# Reshaping a minibinder against a plant GST-domain protein

The target is a GST N-terminal domain-containing protein from Petrosaviidae. Its site combines an exposed strand with a largely hydrophobic helical surface interspersed with polar side chains.

Target sequence: LFASEINPMAQVPTIVDGRFKLFESHAILRYLATVFPGVPDHWYPADLFTRAKLESVLDWHHSNLRRGAATYVLHTALGPALGLTPNPETAKEAEKLLSRSLGTIETVWLKGDAKFLNGNPQPSIADLSLVCEIMQLEVVGDERRDRILGPHDKVRAWMENVKKATSPHFDEVHELIFKLKARLNPAASKL

Starting minibinder, 85 residues: MSEEDKRKIRLIFAYSEEEFEAALDSDGDGPLVLTFTPKHNVPEIMLYLMLLTIMADLASHGFPELREMLEEYIREANESFRRRS

Structure prediction before any mutation:
């Protein structure tokens, strides 16, 4: 009863700060970046034009990059573990969307010598949201991941920039992904 | 107790109403709850929480195998936060 009022869809994740409750990952990121003292402005810039461009990325994310990446991972690495019969055509279509999405990131948001999205000198919650989405490709194994990321030099450089800017926390959080990668791709695997 | 000592920020990783209720009722010790009391290193800890928020979101969309790993990681992170706080 009370849980349904706090999180009416029972969705992960939910944050609770005293009496304040909030779900949806992008909303939570905005909250964490702005409500607490000392958090650098670049995570969610107060400048409205900079923020509007950041919001465009966040609104684009779930129906494009996530849809491609998550569907691909589901139909290649996770299917048997979930009792799902992988559909090769679904995986193929998801890979096309994923590759187009990576291309969009490069051509639209990583123009020229950009180190972070929109050419910003420091990363924002949009950089975090998108790079972490791409990191799930680790679980499909090195061959598949390298084939997909290989054509996207700017994406790979950008991901390294984000890892470096958030060290050591980025690597600490992603230990979970690498453990899952090893579980799904044991040394005897022929991926 | 100071206002800082009483404030708890909880990030809940529950996947069902039953698990959500259990996590909400816990005092920061639940297997699916990360608890932070903001005192020191707030910018660093907020970055960590932002990254973990995204990881929890990804887990909700297709990584049930991460649940066991997340529970262990959350337990370790809660221990680390207690030491830092």
């Amino acid at each position: 009863l009370f849980a349904s009022e706090i999180n009416p869809m029972a969705q992960v994740p939910t944050i609770v700060d005293g009496r304040f409750k909030l779900f949806e990952s992008h909303a939570i990121l905005r909250y964490l970046a702005t409500v607490f003292p000392g958090v650098p402005d670049h995570w969610y810039p107060a400048d409205l034009f900079t923020r509007a461009k950041l919001e465009s990325v966040l609104d684009w994310h779930h129906s494009n990059l996530r849809r491609g990446a998550a569907t691909y991972v589901l139909h290649t690495a996770l299917g048997p573990a979930l009792g799902l019969t992988p559909n090769p055509e679904t995986a193929k279509e998801a890979e096309k969307l994923l590759s187009r999405s990576l291309g969009t990131i490069e051509t639209v948001w990583l123009k020229g010598d950009a180190k972070f999205l929109n050419g910003n000198p420091q990363p924002s919650i949009a950089d975090l949201s998108l790079v972490c989405e791409i990191m799930q490709l680790e679980v499909v194994g090195d061959e598949r991941r390298d084939r997909i990321l290989g054509p996207h030099d700017k994406v790979r450089a950008w991901m390294e920039n984000v890892k470096k800017a958030t060290s050591p926390h980025f690597d600490e959080v992603h230990e979970l992904i690498f453990k899952l990668k090893a579980r799904l791709n044991p040394a005897a695997s022929k991926l | 107790m100071s206002e800082e000592d009483k404030r708890k920020i909880r990030l809940i990783f529950a996947y069902s109403e039953e698990e959500f209720e259990a996590a909400l009722d816990s005092d920061g010790d639940g297997p699916l709850v990360l608890t932070f009391t903001p005192k020191h290193n707030v910018p660093e800890i907020m970055l960590y929480l932002m990254l973990l928020t995204i990881m929890a979101d990804l887990a909700s969309h297709g990584f049930p195998e991460l649940r066991e790993m997340l529970e262990e990681y959350i337990r370790e992170a809660n221990e680390s936060f207690r030491r830092r706080s």

All structures and outcomes here are predictions, with no measurements behind them. Each design modifies the incumbent, the best binder so far, and substitutions carry forward only where stated. Substituted residues are the binder's, and the partners they touch are the target's.

## Design 1: Ile9→Val, Phe13→Met, Met55→Tyr, Ser60→Asp

Ile9 rests against target Ile15, Asp17 and Phe36, and Met55 against Val173, His174 and Ile177. Ser60 touches Val12, which Phe13 grazes.

This variant is predicted to be a weaker binder than the incumbent. Tyr55 keeps only Ile177 and Asp60 loses contact, so reduced packing along the binder's second helix may be responsible.

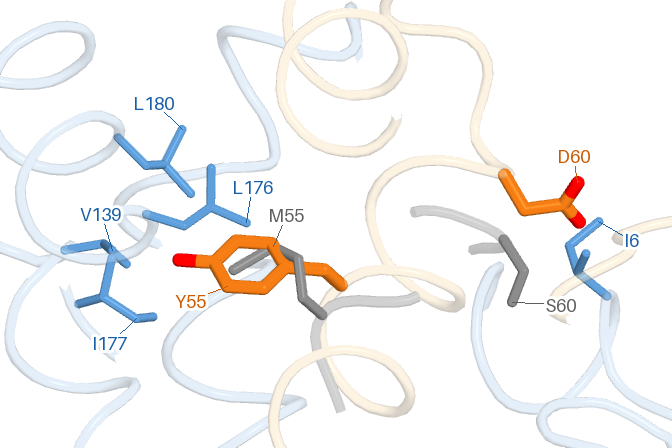
Met55→Tyr and Ser60→Asp near target Leu176, Ile177 and Leu180, with the old binder overlaid on the new pose (old side chains gray, new orange, target blue). Here and below, any dashes link polar atoms that lie close in one sampled model; the description keeps to bonds found in a majority of the models.

## Design 2: Arg7→Met, Tyr15→Phe, Glu17→Trp, Leu52→Arg

Arg7 forms a salt bridge with target Asp17 and touches Phe36. Tyr15 meets Val12, Leu52 grazes Val173, and Glu17 has no stable partner.

The substitutions are predicted to make the binder bind worse. Arg52 gains a salt bridge to Glu172, apparently too little to offset losing Arg7's contacts and loosening position 15.

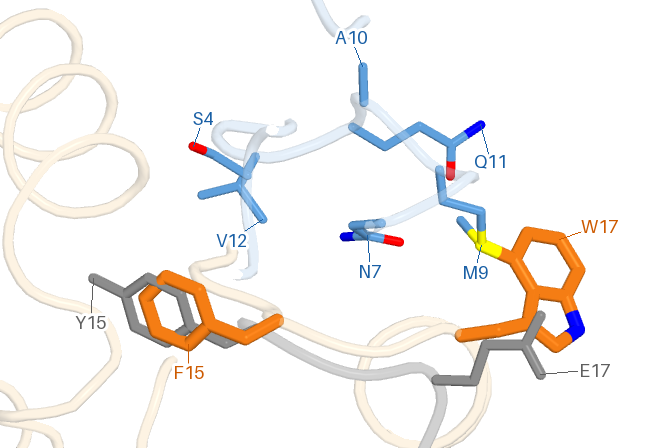
Tyr15→Phe and Glu17→Trp near target Asn7, Met9, Gln11 and Val12.

## Design 3: Glu17→Phe

Glu17, in the binder's first helix, makes no lasting target contact.

The modelled interface binds no differently. Phe17 reaches Ala3, but this peripheral contact probably buries little surface.

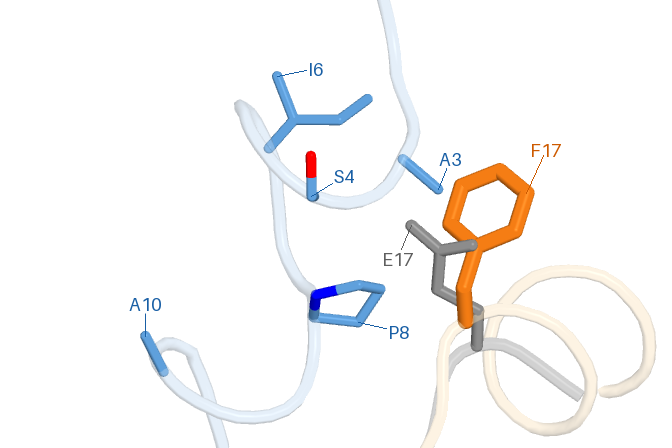
Glu17→Phe near target Ala3, Ser4 and Ile6.

## Design 4: Ile12→Ser

Ile12, in the binder's first strand, pairs its backbone with target Thr14 and leans against Val16.

With serine, predicted affinity is compromised. Both contacts disappear, as does packing by binder Tyr15 and Phe20. This particular replacement seems to loosen the strand pairing and its surroundings.

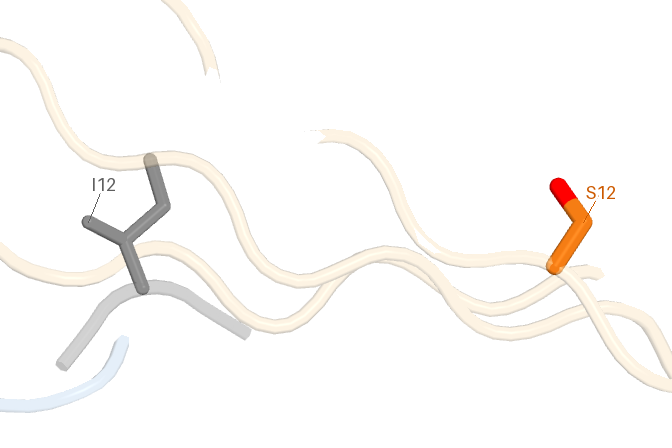
Ile12→Ser, with the old binder overlaid on the new pose.

## Design 5: Gly62→Trp

Gly62, in the loop after the second helix, only brushes target Leu78 and Leu82.

In the prediction, this variant looks like a better binder and becomes the incumbent. Trp62 nestles against Leu78, Leu176, Ile177 and Leu180. Its large ring likely covers hydrophobic surface that glycine cannot, outweighing some lost neighboring contacts.

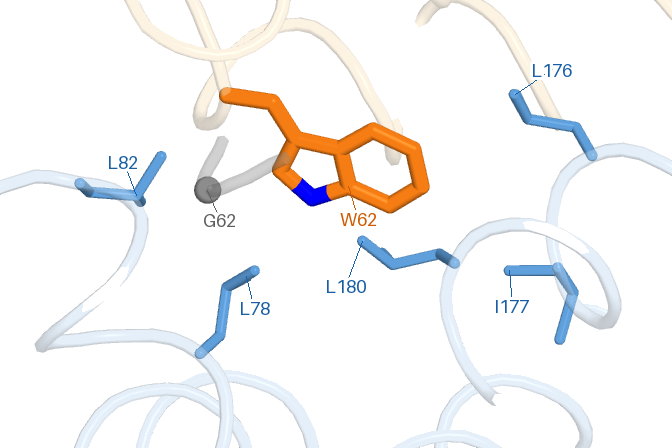
Gly62→Trp among target Leu78, Leu176, Ile177 and Leu180.

## Design 6: Ala14→Val, Glu21→Asp, Met46→Ile, Tyr48→Glu

Met46 contacts target Leu32, Phe36 and Val39, and Tyr48 contacts Val173. Ala14 skims Met9 and Val12, while Glu21 has no partner.

This variant is computed to be no different from the incumbent in binding. Ile46 keeps the same hydrophobic neighbors, and Glu48 exchanges Val173 for a hydrogen bond to His169, plausibly an even trade.

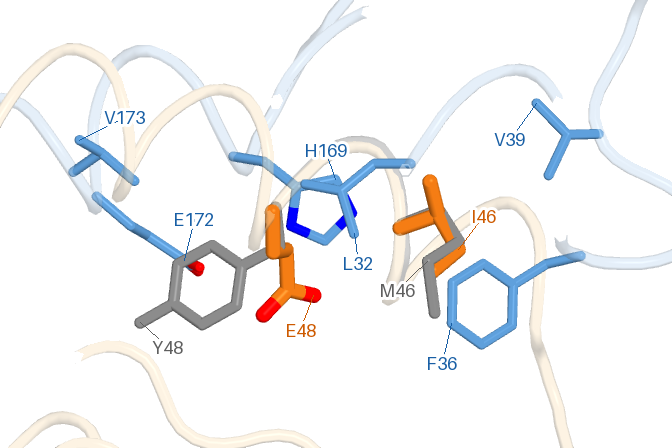
Met46→Ile and Tyr48→Glu near target Leu32, Phe36 and His169.

## Design 7: Met55→Ser

Met55 lies across target Val173, His174, Leu176 and Ile177.

Serine is expected to make the binder bind worse. It only grazes Cys132, Val173 and His174, suggesting that methionine's long, flexible, nonpolar chain fits this patch better.

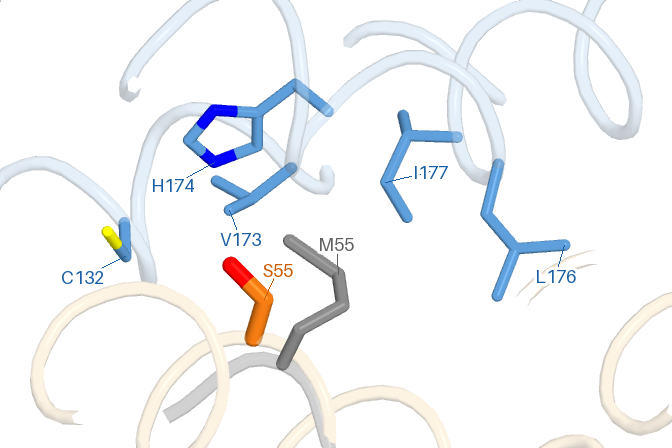
Met55→Ser near target Val173, His174, Leu176 and Ile177.

## Design 8: Met50→Phe, Leu52→Met, Glu65→Trp, Arg84→Lys

Met50 sits among target Leu29, Leu32, Trp43 and Leu128. Leu52 touches Val173, Glu65 touches Ala81 and Leu82, and Arg84 bonds with His169 and Glu172.

The computed interface binds about as well as before. Phe50 adds Ala33 and Ile125, while Lys84 loses arginine's hydrogen bond and salt bridge. These effects may cancel.

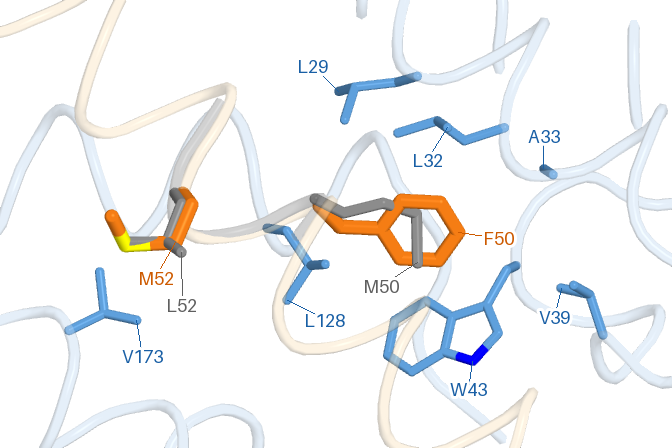
Met50→Phe and Leu52→Met near target Leu29, Trp43, Leu128 and Val173.

## Design 9: Phe20→Tyr, Pro43→Val

Phe20 rests on target Gln11 and Thr14. Pro43, near the start of the second helix, touches Gly38.

Predicted affinity is improved, and both substitutions carry forward. The binder shifts on the target, with Val43 meeting target Trp43 and Thr166 and Tyr20 staying on Thr14. Replacing proline may let the helix seat better, although neither substitution is tested alone.

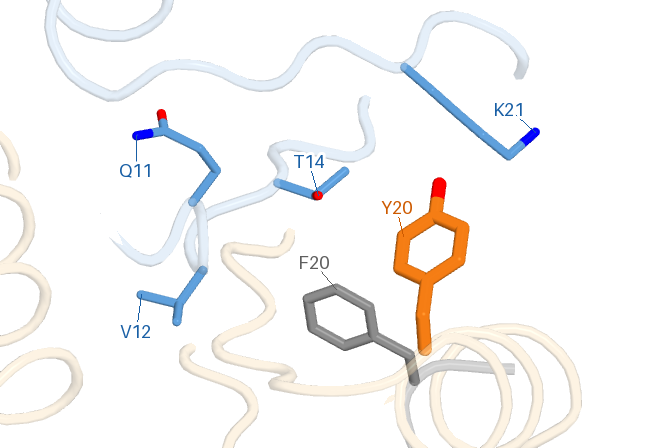
Phe20→Tyr near target Gln11, Thr14 and Lys21.

## Design 10: Asp27→Gly, Pro38→Arg, Met50→Arg, Asp57→Tyr

Asp27 has no partner, and Pro38 skims target Phe36 and Pro37. Met50 now contacts Leu29, Ser129 and Cys132, while Asp57 forms a salt bridge with Arg66.

As modelled, this variant looks like a better binder, and all four substitutions join the incumbent. Arg38 pairs with target Asp17 and lies against Phe36. Arg50 forms a salt bridge with Glu133 and hydrogen bonds to target Ser25, His61 and Ser129. Tyr57 trades Arg66 for Ala70. Arginine's combination of nonpolar stem and charged tip may suit both sites, but the gain belongs to the set.

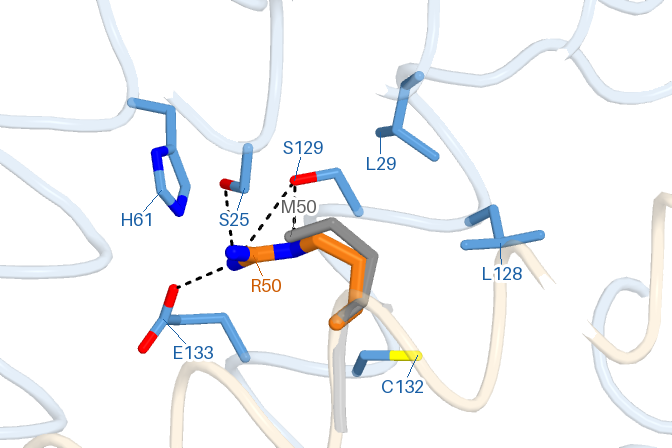
Met50→Arg among target Ser25, His61, Ser129 and Glu133.

## Design 11: Ile12→Asp, Ala56→Gly

Ile12 holds its backbone hydrogen bond to target Thr14, and Ala56 brushes Val12.

This variant is predicted to be a weaker binder than the incumbent. Asp12 keeps the bond, but binder Tyr20 loses Gln11 and Thr14. The new charge may disturb that region, and glycine may destabilize the second helix.

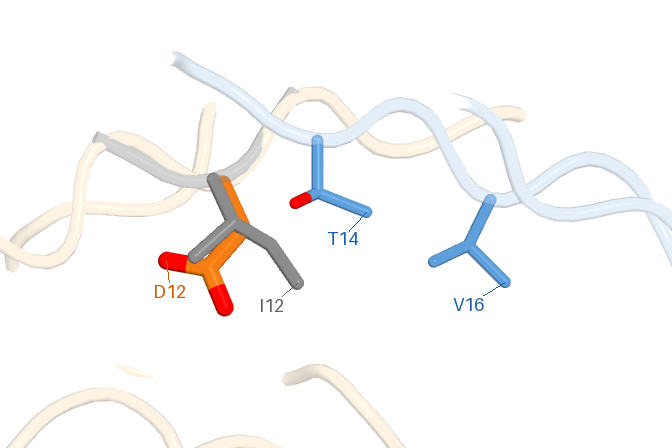
Ile12→Asp beside target Thr14 and Val16.

## Design 12: Arg7→Leu, Ile12→Val, Ala14→Leu, Leu51→Lys

Arg7 pairs with target Asp17, and Ile12 with Thr14. Ala14 grazes Val12, and Leu51 contacts Val173 and Ile177.

Together, the substitutions are computed to make binding worse. The salt bridge at 7 and backbone bond at 12 vanish. Lys51 hydrogen-bonds to His174 and the Cys132 backbone, perhaps too little to repay those losses and the cost of placing charge beside nonpolar residues.

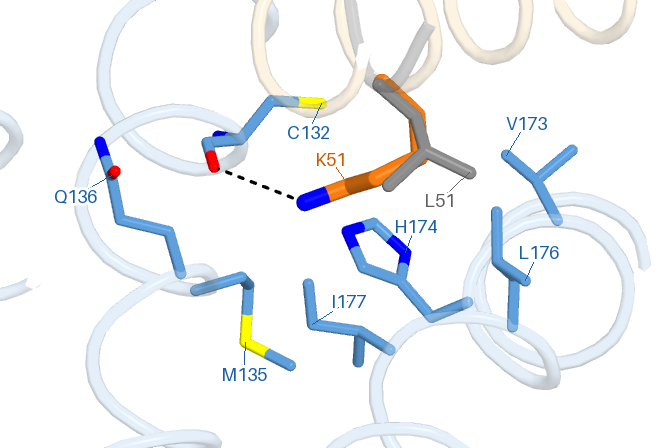
Leu51→Lys near target Cys132, Val173 and His174.

## Design 13: Ala14→Val, Thr37→Ile, Met46→Leu, Tyr73→Phe

Ala14 and Thr37 skim target Val12 and Phe36, respectively. Met46 sits among Leu29, Leu32, Trp43, Ile125 and Leu128. Tyr73 touches Leu176 and hydrogen-bonds to the backbone of Glu172 and Val173.

The predicted interface binds no differently. Leu46 retains the leucine partners, and Phe73 rests on Val173 and Leu176 without hydrogen bonds. Hydrophobic contact seems sufficient at both positions.

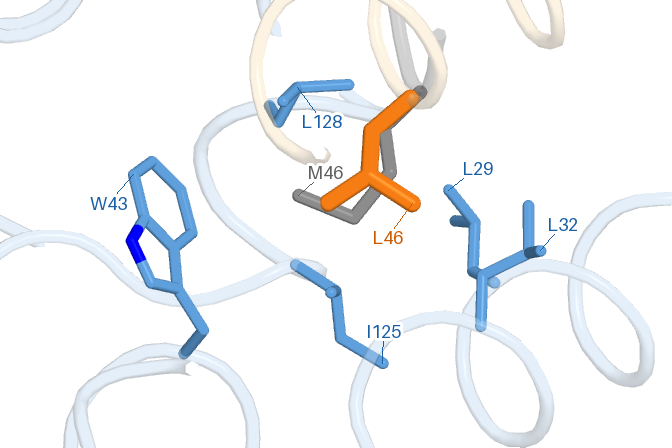
Met46→Leu among target Leu29, Leu32, Trp43 and Leu128.

## Design 14: Tyr20→His, Tyr48→Val

Tyr20 touches target Gln11 and hydrogen-bonds to Thr14, while Tyr48 contacts Val173.

Computed affinity is conserved. The smaller replacements preserve these interactions, which probably explains the tolerance.

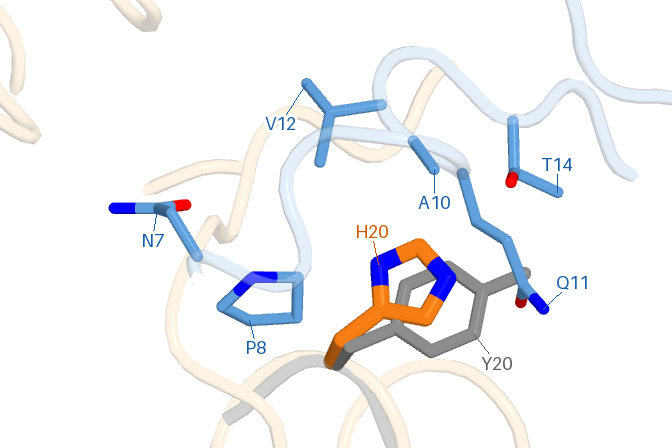
Tyr20→His near target Gln11 and Thr14.

## Design 15: Tyr73→Ala

From the binder's third helix, Tyr73 reaches target Leu176 and the backbone of Glu172 and Val173.

The modelled variant looks like neither a better nor a worse binder. Ala73 still touches Leu176, and binder Tyr57 and Leu58 gain contact with target Leu74. The ring at 73 and its hydrogen bonds appear dispensable.

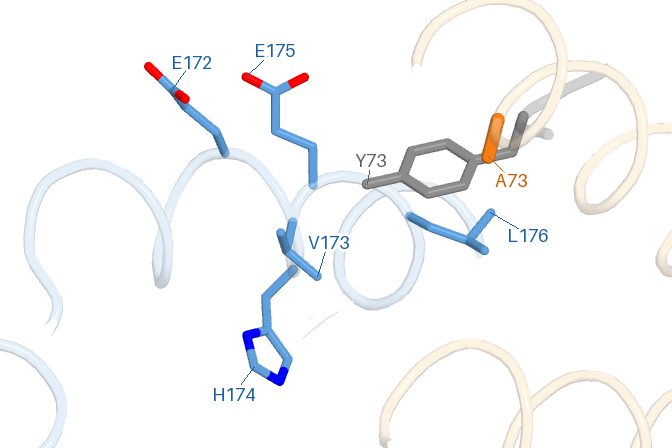
Tyr73→Ala near target Glu172, Val173 and Leu176.

## Design 16: Val42→Trp, Leu49→Met, Thr53→Tyr, Met55→Tyr

Along the second helix, Val42 contacts target Leu32, Phe36 and Val39, and Leu49 contacts Pro13, Ser25, Ile28 and Leu29. Thr53 meets Pro13, and Met55 meets Leu176.

This variant is predicted to be a far weaker binder than the incumbent. Trp42 leaves Leu32, Tyr55 moves to Ile177 and Leu180, and binder Ile9 and Arg38 lose target Phe36. Three added aromatic side chains may crowd the helix face, though the contacts alone do not explain so large a drop.

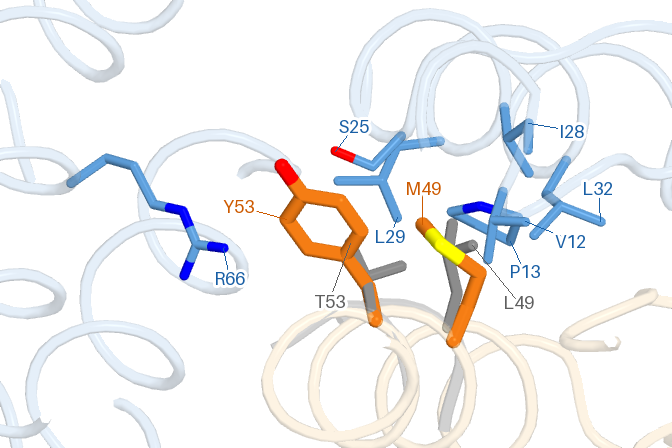
Leu49→Met and Thr53→Tyr near target Pro13, Ser25, Ile28 and Leu29.

## Design 17: Arg10→Phe, Ile12→Asn, Asn41→Val, Arg50→Asn

Arg10 and Ile12 pair through their backbones with target Val16 and Thr14. Asn41 touches His169, and Arg50 holds its polar network around Glu133.

These substitutions are expected to leave binding about the same. Both backbone bonds survive, as does the His169 contact. Asn50 touches only Cys132, and the contacts do not explain why that costs so little. Arg50's network may matter less than its appearance suggests.

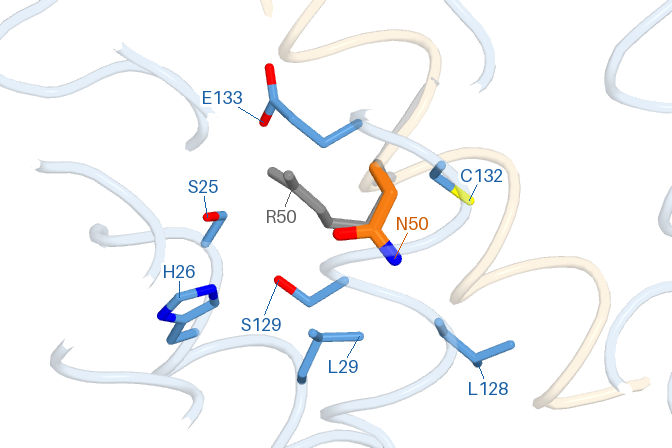
Arg50→Asn near target Ser25, Ser129, Cys132 and Glu133.

## Design 18: Glu17→Asn, Leu58→Tyr

Glu17 has no stable partner, and Leu58 rests against target Val73 and Leu78.

The modelled interface binds no differently. Tyr58 adds packing and hydrogen bonds to Gln136 and the Ala70 backbone, while binder Tyr57 loses Ala70. The new bonds may merely replace ones made with water.

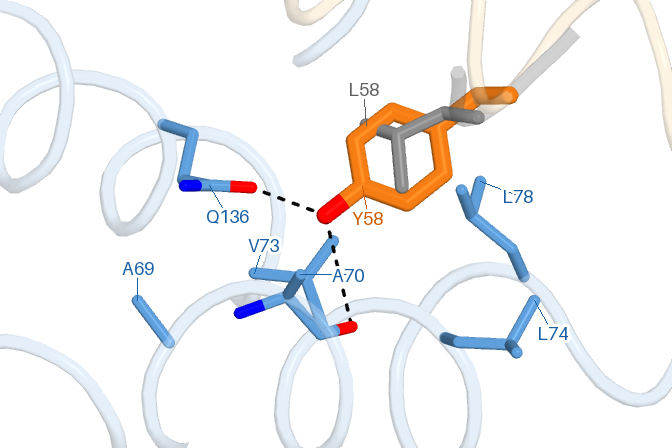
Leu58→Tyr near target Ala70, Val73, Leu78 and Gln136.

## The resulting binder

Design 10 is the overall best, predicted to bind far better than the start. It carries Phe20→Tyr, Asp27→Gly, Pro38→Arg, Pro43→Val, Met50→Arg, Asp57→Tyr and Gly62→Trp.

Final sequence: MSEEDKRKIRLIFAYSEEEYEAALDSGGDGPLVLTFTRKHNVVEIMLYLRLLTIMAYLASHWFPELREMLEEYIREANESFRRRS

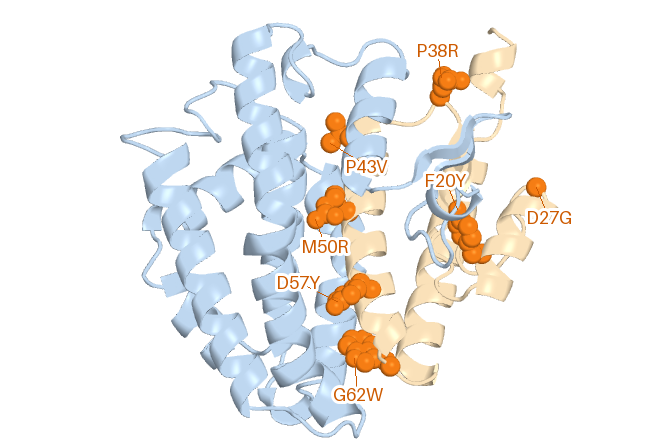
The final complex, with the target pale blue, the binder pale orange and side chains that differ from the start as orange spheres.

## What this target wants

The predictions favor a binder strand whose backbone at positions 10 and 12 pairs with target Val16 and Thr14. Nearby, they favor arginines at 7 and 38 facing target Asp17, and a hydrogen-bonding ring at 20. Position 12 is sensitive: isoleucine is the safest choice, and of its replacements only asparagine appears in a design that holds level.

Along the second helix, they favor moderately sized hydrophobic side chains at 42, 43, 46, 47, 49, 51 and 55, covering target Leu29, Leu32, Trp43, Leu128, Val173 and Leu176. Position 50 accommodates arginine without appearing to require it. Tryptophan at 62 is the only substitution to improve predicted binding alone, although its contacts do not persist in the final pose. Positions 17, 48 and 73 are permissive.

The predictions argue against shrinking Met55 to serine or disrupting the strand pairing. Less directly, since the evidence comes from combined substitutions, they also discourage removing Arg7 or crowding positions 42, 53 and 55 with aromatic rings.